The target was a DUF2023 domain-containing protein: MATERIIPGEIRIFLNHIYEFKKGVRNMVLYTMSREHEEFAIRRLKNQKISYMIQEVGTNKINLFFGKPECMEAMRHIIIRPLNQLSAEEDFILGAMLGYDLCQQCKRYCNKKEGIKIAV

The starting binder was an antibody Fv: VH: EVQLVQSGAEVKKPGASVKVSCKASGYTSTNYFFHWVRQAPGQGLEWIGYIVLSGGFTTYRRKFQGRVTMTADTSTSTVYMELSSLRSEDTAVYYCAREGPVWQPSDYLDYWGQGTLVTVSS VL: DVQVTQSPSSLSASVGDRVTITCRSSQSLLSDNGKNYLSWYLHKPGKAPQLLIYEASNRASGVPDRFSGSGSGTDFTLTISSLQPEDFATYYCQQSYDDLYTFGQGTKVEIK

Predicted starting complex, target first:
């Protein structure tokens, strides 16, 4: 314990996502984090035998996808481009798989088909 | 087709170091796990550790911690294993082997290099 | 650390025999994702090891169907239904559950 006094906020969030996945709250997680924590994340996921996928975002961040093997295989076929370049359909599928609010996802989808930028 | 080609046989004296190379070809991505496994005469297979070619992070069997160093050169798709403070017990054939890609680890070794004999003798 | 132990250490058999090799793990290799982290390899002198079975029961590409793997948790079996001349070799199980890729001590299959 002497060497581990403070857990970075991004690591705490990542570990909570693993906890929720293990409890069955969700079947897949997407978490964007600093590359400095990539090794820790990969080691934890590999050690716990959780399927994952990594997508680089710029120079210093990663999109970390993890979840059930079926979800990761689907993501490999769908997420072949940066997330901001997904079709409206691909974006909707991703949001649905992540368990986002359905009505908000439907609104987002319709706005993308009409070329309207979605406000948060 | 995936191929793993290792460097040639080495003869070393006790206390020296040896560095074995493993060049991967037959794919465009460097994002795989590369393992090292050895077999001493009359013994079974012994796992040493792995390295990720891109990014370079490693995992070593505890027995080798402090004596083994694995490195990678992504420009040539080559991984290296260096074993220091050699003893006669380190005489073995050293294999490199590949595990599935970093983004979808397979947890088994599907392709193997031809092996490199390292002999440690006075 | 997870340990695996093979039985027998060696055996003698004739072409056409059914051969059974067991691998026992010090802890369960079955993950909550439903996979068993146990593989089988064949190794002949002067050649690289060859993957036979992964995830306890899946044959690797190009492996003849006379090879089959079974078992779950702590007890695993490799079966060769009808031994061929090219099957005389040493066989290894290997666990990867703890990310430390431990091999069993090997089972040498010799001609009778």
């Amino acid at each position: 314990m002497a060497t581990e006094r403070i857990i970075p906020g991004e690591i705490r969030i990542f570990l909570n996502h693993i906890y929720e996945f293990k409890k069955g709250v969700r079947n897949m997680v997407l978490y964007t984090m600093s590359r400095e924590h990539e090794e820790f994340a990969i080691r934890r996921l590999k050690n716990q035998k959780i399927s994952y996928m990594i997508q680089e975002v710029g120079t210093n961040k990663i999109n970390l996808f993890f979840g059930k093997p079926e979800c990761m295989e689907a993501m490999r076929h769908i997420i072949i481009r940066p997330l901001n370049q997904l079709s409206a359909e691909e974006d909707f599928i991703l949001g649905a798989m992540l368990g986002y609010d359905l009505c908000q996802q439907c609104k987002r989808y319709c706005n993308k088909k009409e070329g309207i930028k979605i406000a948060v | 087709e995936v191929q793993l080609v290792q460097s040639g046989a080495e003869v070393k004296k006790p206390g020296a170091s040896v560095k074995v190379s493993c060049k991967a070809s037959g794919y465009t991505s460097t994002n795989y796990f590369f393992h090292w496994v050895r077999q001493a005469p009359g013994q079974g297979l012994e796992w040493i550790g792995y390295i990720v070619l891109s990014g370079g992070f490693t995992t070593y069997r505890r027995k080798f911690q402090g004596r083994v160093t694995m490195t990678a050169d992504t420009s040539t798709s080559t991984v290296y294993m260096e074993l220091s403070s050699l003893r006669s017990e380190d005489t073995a054939v050293y294999y490199c082997a590949r595990e599935g890609p970093v983004w979808q680890p397979s947890d088994y070794l599907d392709y193997w290099g031809q092996g490199t004999l390292v002999t440690v003798s006075s | 650390d997870v340990q695996v132990t093979q039985s027998p250490s060696s055996l003698s058999a004739s072409v056409g025999d059914r051969v059974t090799i067991t691998c026992r793990s010090s802890q369960s290799l079955l993950s909550d994702n439903g996979k068993n982290y146990l593989s089988w390899y064949l190794h002949k002198p002067g050649k690289a090891p060859q993957l036979l079975i992964y995830e306890a029961s899946n044959r690797a590409s190009g492996v003849p169907d006379r090879f089959s793997g079974s078992g779950s948790g702590t007890d695993f079996t490799l079966t060769i239904s009808s031994l061929q001349p090219e099957d005389f070799a040493t066989y290894y199980c290997q666990q990867s559950y703890d990310d430390l890729y431990t091999f069993g001590q090997g089972t040498k299959v010799e001609i009778k």

The site was a mostly helical surface with an adjoining loop and strand. Binder residues are labelled heavy or light, unlabelled residues belong to the target, and numbering runs sequentially along each chain rather than following an antibody scheme. All structures and binding effects here were predicted, not measured.

In the starting model, two target lysines drew much of the contact. K46, on a helix, formed salt bridges with heavy E99, heavy D107 and light D99, hydrogen-bonded to light Y101, and lay against heavy F33 and heavy P105. K49, in the loop, met heavy D107, light Y37 and the backbone of light S96. CDR-H2 covered the helical residues E39, I42 and R43, while light D32 paired with K22. Each trial was built on and compared with the reference, meaning the best design up to that point.

Trial 1 was heavy Q104P, in CDR-H3, where the glutamine only grazed E73. Carrying this substitution, the binder was predicted to bind far worse than the reference. No reliable pose emerged, so there were no new contacts to inspect. Such a faint contact hardly explained the loss. Proline restricts the backbone and removes an amide hydrogen, so it may have distorted the loop.

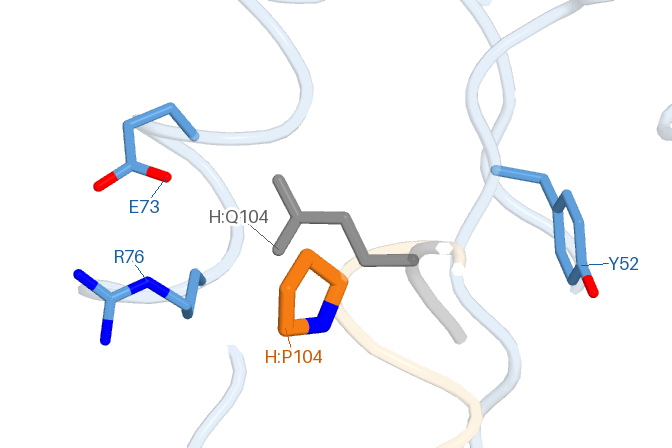
Heavy Q104P, with the old side chain in gray, the new one in orange, and target residues Y52, E73 and R76 in blue. Only one of the repeated predictions is pictured each time, with dashes for its possible hydrogen bonds; a bond that most other predictions lack is treated as absent in the text.

Trial 2, heavy F57N, replaced a CDR-H2 ring that rested on E39, I42 and R43. The model suggested that this left affinity far lower than before, and it could not place the binder with confidence. Isoleucine and the carbon stems of glutamate and arginine can form a greasy patch despite the nearby charges. A small, polar asparagine was probably a poor cover for it.

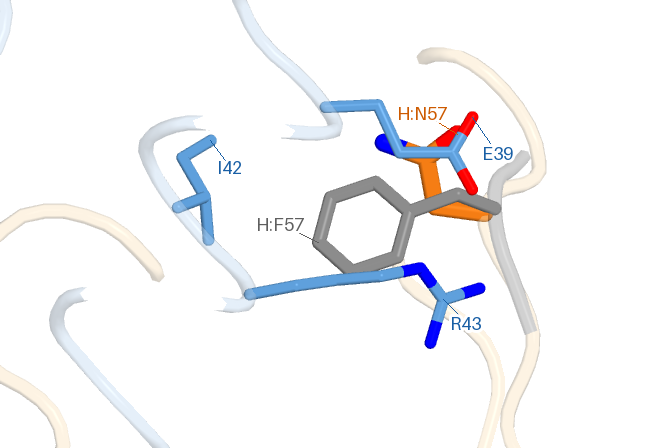
Heavy F57N, overlaid on the reference pose, with target residues E39, I42 and R43.

Trial 3, light Y101F, removed the hydroxyl from the CDR-L3 tyrosine that hydrogen-bonded to K46. With this change, the binder was expected to attach less firmly. The resulting pose was uncertain, but because the ring remained, the likeliest cause was the loss of an oxygen that helped satisfy the lysine's charged tip.

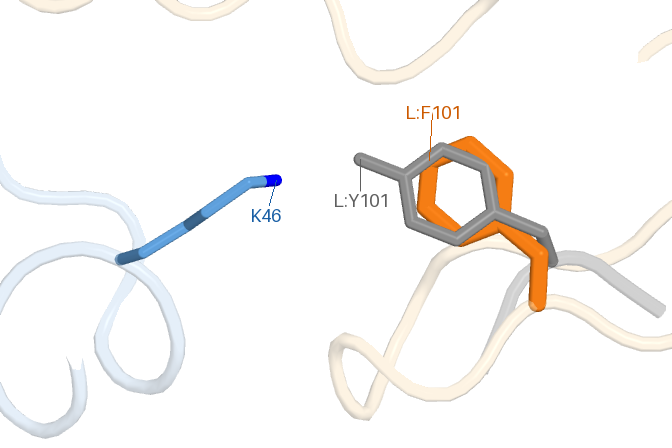
Light Y101F beside target residue K46.

Trial 4 was light Y37E, at a CDR-L1 tyrosine that lay against K49. The variant's predicted binding was much worse than the reference's, and no dependable complex came out. Glutamate beside lysine looks attractive on paper, but the ring probably offered a broad surface for the lysine's hydrocarbon stem, which a flexible acid could not supply.

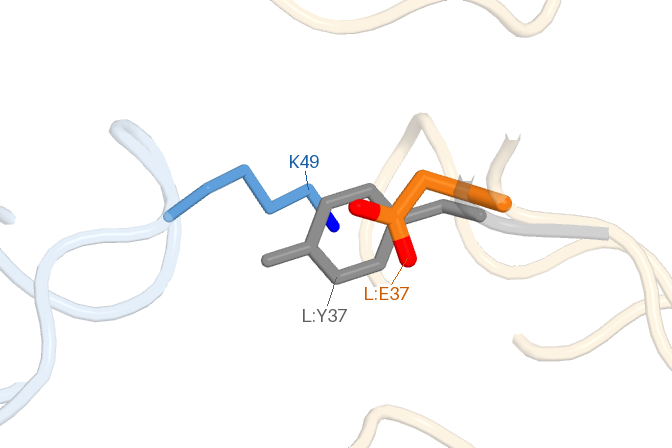
Light Y37E beside target residue K49.

Trial 5 combined heavy F57L + light Y37F, changing both the ring over E39, I42 and R43 and the ring against K49. The model put affinity about where it had been, and the reference stayed. Heavy L57 still covered I42 and R43, though no longer E39, and light F37 still lay against K49. Alongside trials 2 and 4, this suggested that both positions mainly needed nonpolar bulk, although neither of these substitutions was tested alone.

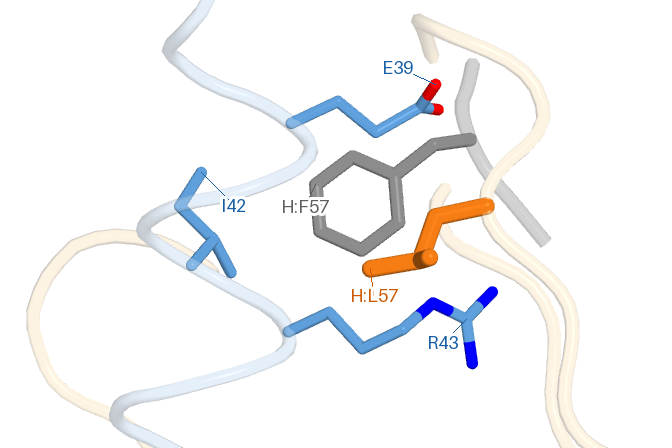
Heavy F57L with target residues E39, I42 and R43.

Trial 6, light S31D, changed a CDR-L1 serine that just brushed K49. Carrying the aspartate, the binder was expected to hold the target far less firmly. Its position on the target was unresolved, and the old contact gave no clear explanation. One possibility was that a new charge directly beside light D32 unsettled the loop.

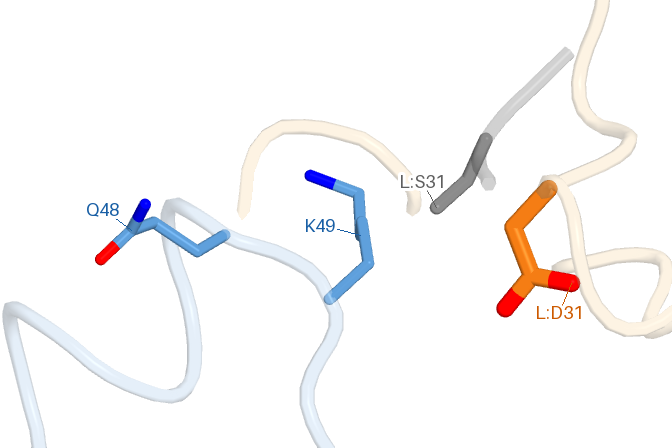
Light S31D near target residues Q48 and K49.

Trial 7 was light S96V, in CDR-L3, where the serine's backbone hydrogen-bonded to K49. This variant was computed to bind far worse than the reference and gave no trustworthy pose. Valine could in principle make the same backbone bond, so its branched side chain may have crowded its neighbours and shifted the backbone out of position.

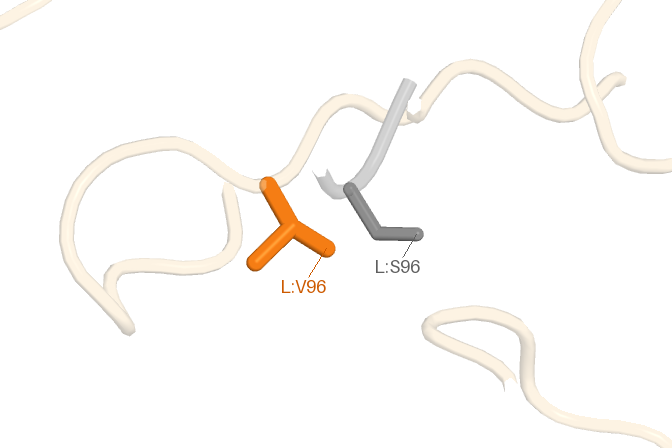
Light S96V, with no target residue near enough to be shown.

Trial 8, heavy T59Y, enlarged a CDR-H2 residue that hydrogen-bonded to R43. According to the model, affinity remained roughly unchanged, so the substitution was not kept. The tyrosine both hydrogen-bonded to R43 and leaned against it, but the backbone bond from heavy T58 to that arginine disappeared. The gain and the loss may have cancelled.

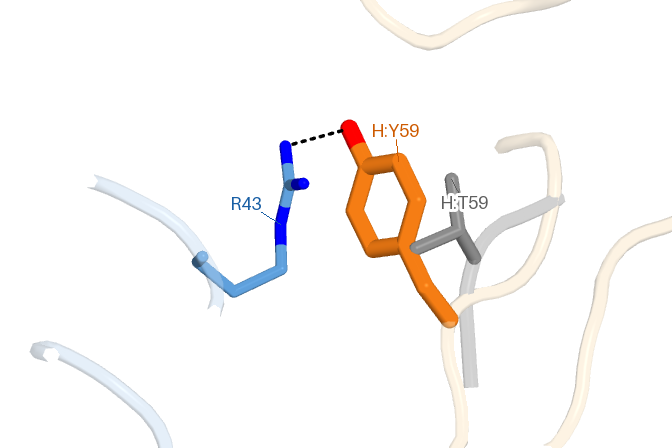
Heavy T59Y beside target residue R43.

Trial 9 was heavy W103F, at a CDR-H3 tryptophan in glancing contact with Y52 and M53. The binder was predicted to attach about as firmly as before, and the starting design remained the reference. Phenylalanine skimmed the same residues, which suggested that the larger ring added little in this pose.

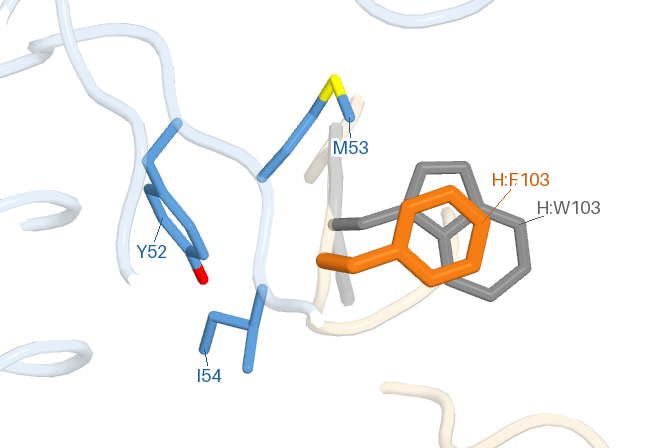
Heavy W103F with target residues Y52, M53 and I54.

Trial 10, light K35F, altered a CDR-L1 lysine that had no consistent contact with the target. With phenylalanine there, modelled binding was far worse than the reference's. No convincing pose was found, and direct contacts did not account for the result. The substitution may have disturbed the loop that presented light D32 and light Y37.

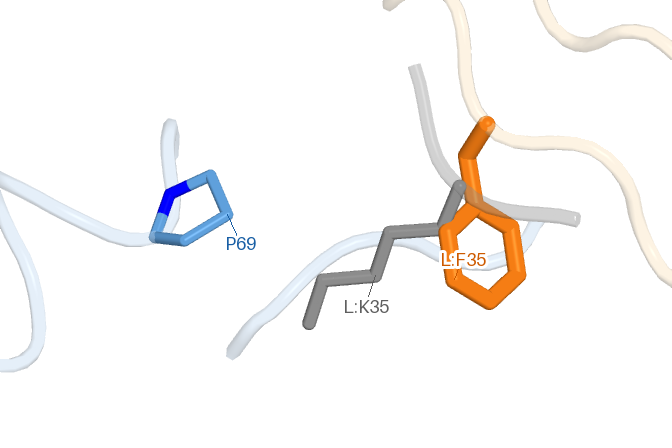
Light K35F with target residue P69.

Trial 11, heavy T59Q, returned to the threonine that hydrogen-bonded to R43. The model indicated higher affinity than before, and this variant became the reference. Glutamine also hydrogen-bonded to R43, so the type of contact did not explain the gain. Its longer, more flexible side chain may have let the binder settle differently, since CDR-H3 contacts also shifted in this model.

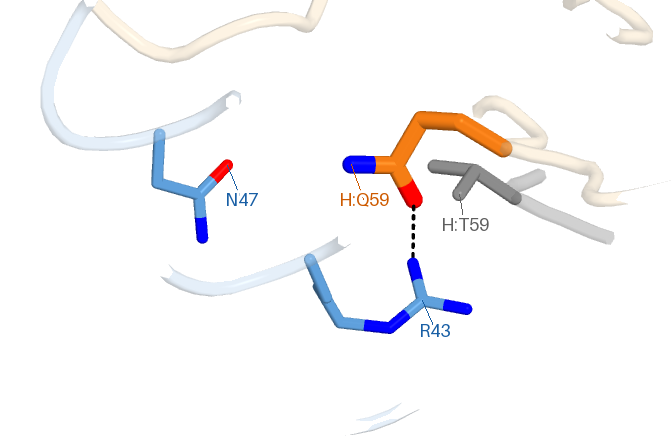
Heavy T59Q near target residues R43 and N47.

Trial 12 was heavy W103M + light D32Q. In the new reference, the tryptophan lay against M53 and R76, hydrogen-bonded to E73 and made a backbone hydrogen bond to S51, while the aspartate formed its salt bridge with K22. Carrying both substitutions, the binder was expected to attach much less firmly. It could not be positioned reliably. Losing the indole's packing and hydrogen bond, losing the charge pair, or both could have been responsible, and the trial did not separate them.

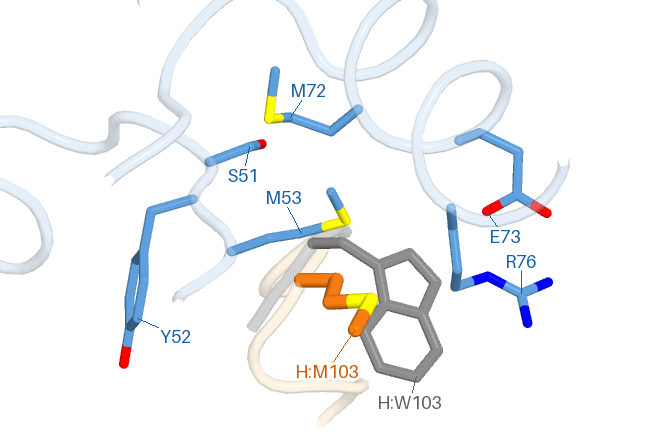
Heavy W103M, overlaid on the reference pose, with target residues S51, Y52, M53, M72, E73 and R76.

Trial 13, heavy P105A, changed a CDR-H3 proline that by then rested on S51. With alanine there, the binder was predicted to bind far better than the reference, and it took over that role. Alanine kept the S51 contact, and new hydrogen bonds appeared elsewhere: heavy N31 to the backbone of I54, heavy S54 to E38, and light N33 to the backbone of K49. The bond from heavy Q59 to R43 was lost. Because the gains lay in other loops, relieving the proline's constraint or bulk probably helped the whole Fv seat itself.

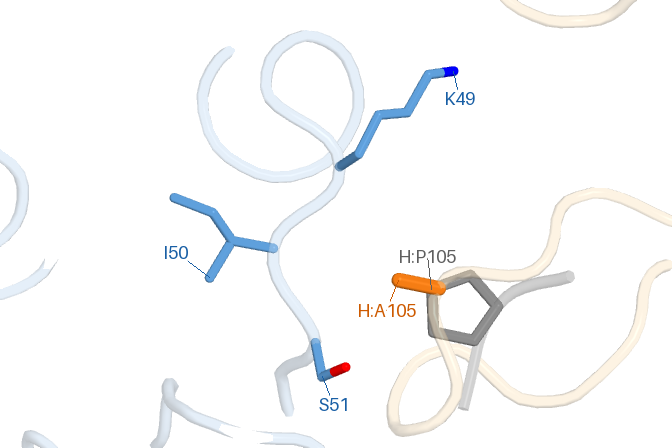
Heavy P105A with target residues K49, I50 and S51.

Trial 14 combined heavy Q59T + heavy D107T. The glutamine now only grazed R43, while the CDR-H3 aspartate formed salt bridges with both K46 and K49. The model suggested that the pair raised affinity, and both were kept. The restored heavy T59 hydrogen-bonded to R43, whereas heavy T107 scarcely reached either lysine. Heavy N31 gained packing against I54, heavy Q104 hydrogen-bonded to E73, and heavy A105 moved its contact from S51 to K49. These gains may have outweighed the salt bridges, whose benefit is partly offset by the cost of stripping water from charges. Neither substitution could be credited alone.

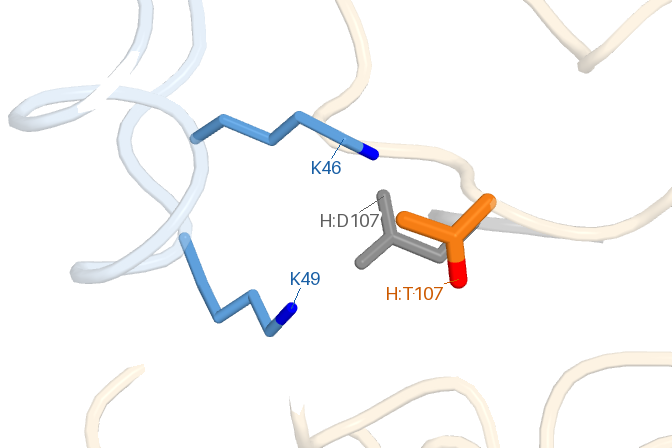
Heavy D107T with target residues K46 and K49.

The best design overall was the one from trial 14: VH: EVQLVQSGAEVKKPGASVKVSCKASGYTSTNYFFHWVRQAPGQGLEWIGYIVLSGGFTTYRRKFQGRVTMTADTSTSTVYMELSSLRSEDTAVYYCAREGPVWQASTYLDYWGQGTLVTVSS VL: DVQVTQSPSSLSASVGDRVTITCRSSQSLLSDNGKNYLSWYLHKPGKAPQLLIYEASNRASGVPDRFSGSGSGTDFTLTISSLQPEDFATYYCQQSYDDLYTFGQGTKVEIK

It differed from the start by heavy P105A + heavy D107T, since heavy position 59 had returned to threonine. It was predicted to bind far better than the starting design, and its interface was modelled with confidence.

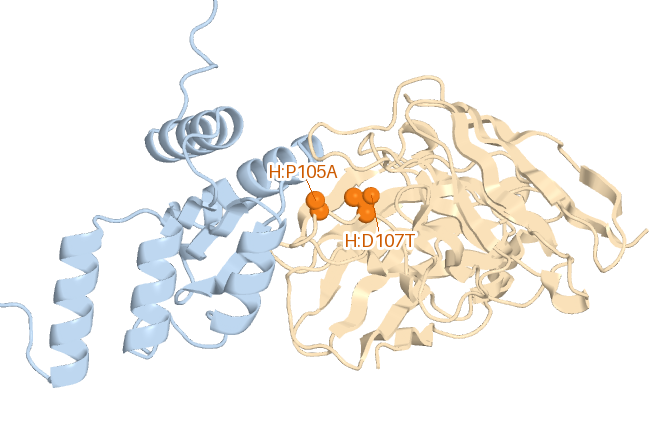
The final complex, with the target in pale blue, the binder in pale orange, and the side chains changed by heavy P105A + heavy D107T as orange spheres.

Taken together, the predictions favored a binder that surrounded the two target lysines in different ways. K46 was held by acids at heavy E99 and light D99, the hydroxyl of light Y101, and the rings of heavy F33 and heavy Y50. K49 suited an aromatic ring at light 37, small residues at light 31 and light 96, and backbone hydrogen bonds from light S96 and light Y97. The patch around I42 and R43 suited a sizeable hydrophobe at heavy 57 and a hydrogen-bonding residue at heavy 59, where the best choice may have depended on CDR-H3.

Within CDR-H3, the predictions favored alanine over proline at heavy 105 and did not require an acid at heavy 107. The best model paired the backbones of heavy V102 and heavy W103 with that of Y52, set the tryptophan against M53 and R76, and retained the salt bridge from light D32 to K22. The predictions argued against proline at heavy 104, a small polar residue at heavy 57, new acids at light 31 or light 37, valine at light 96, phenylalanine at light 35 or light 101, and giving up heavy W103 and light D32 together.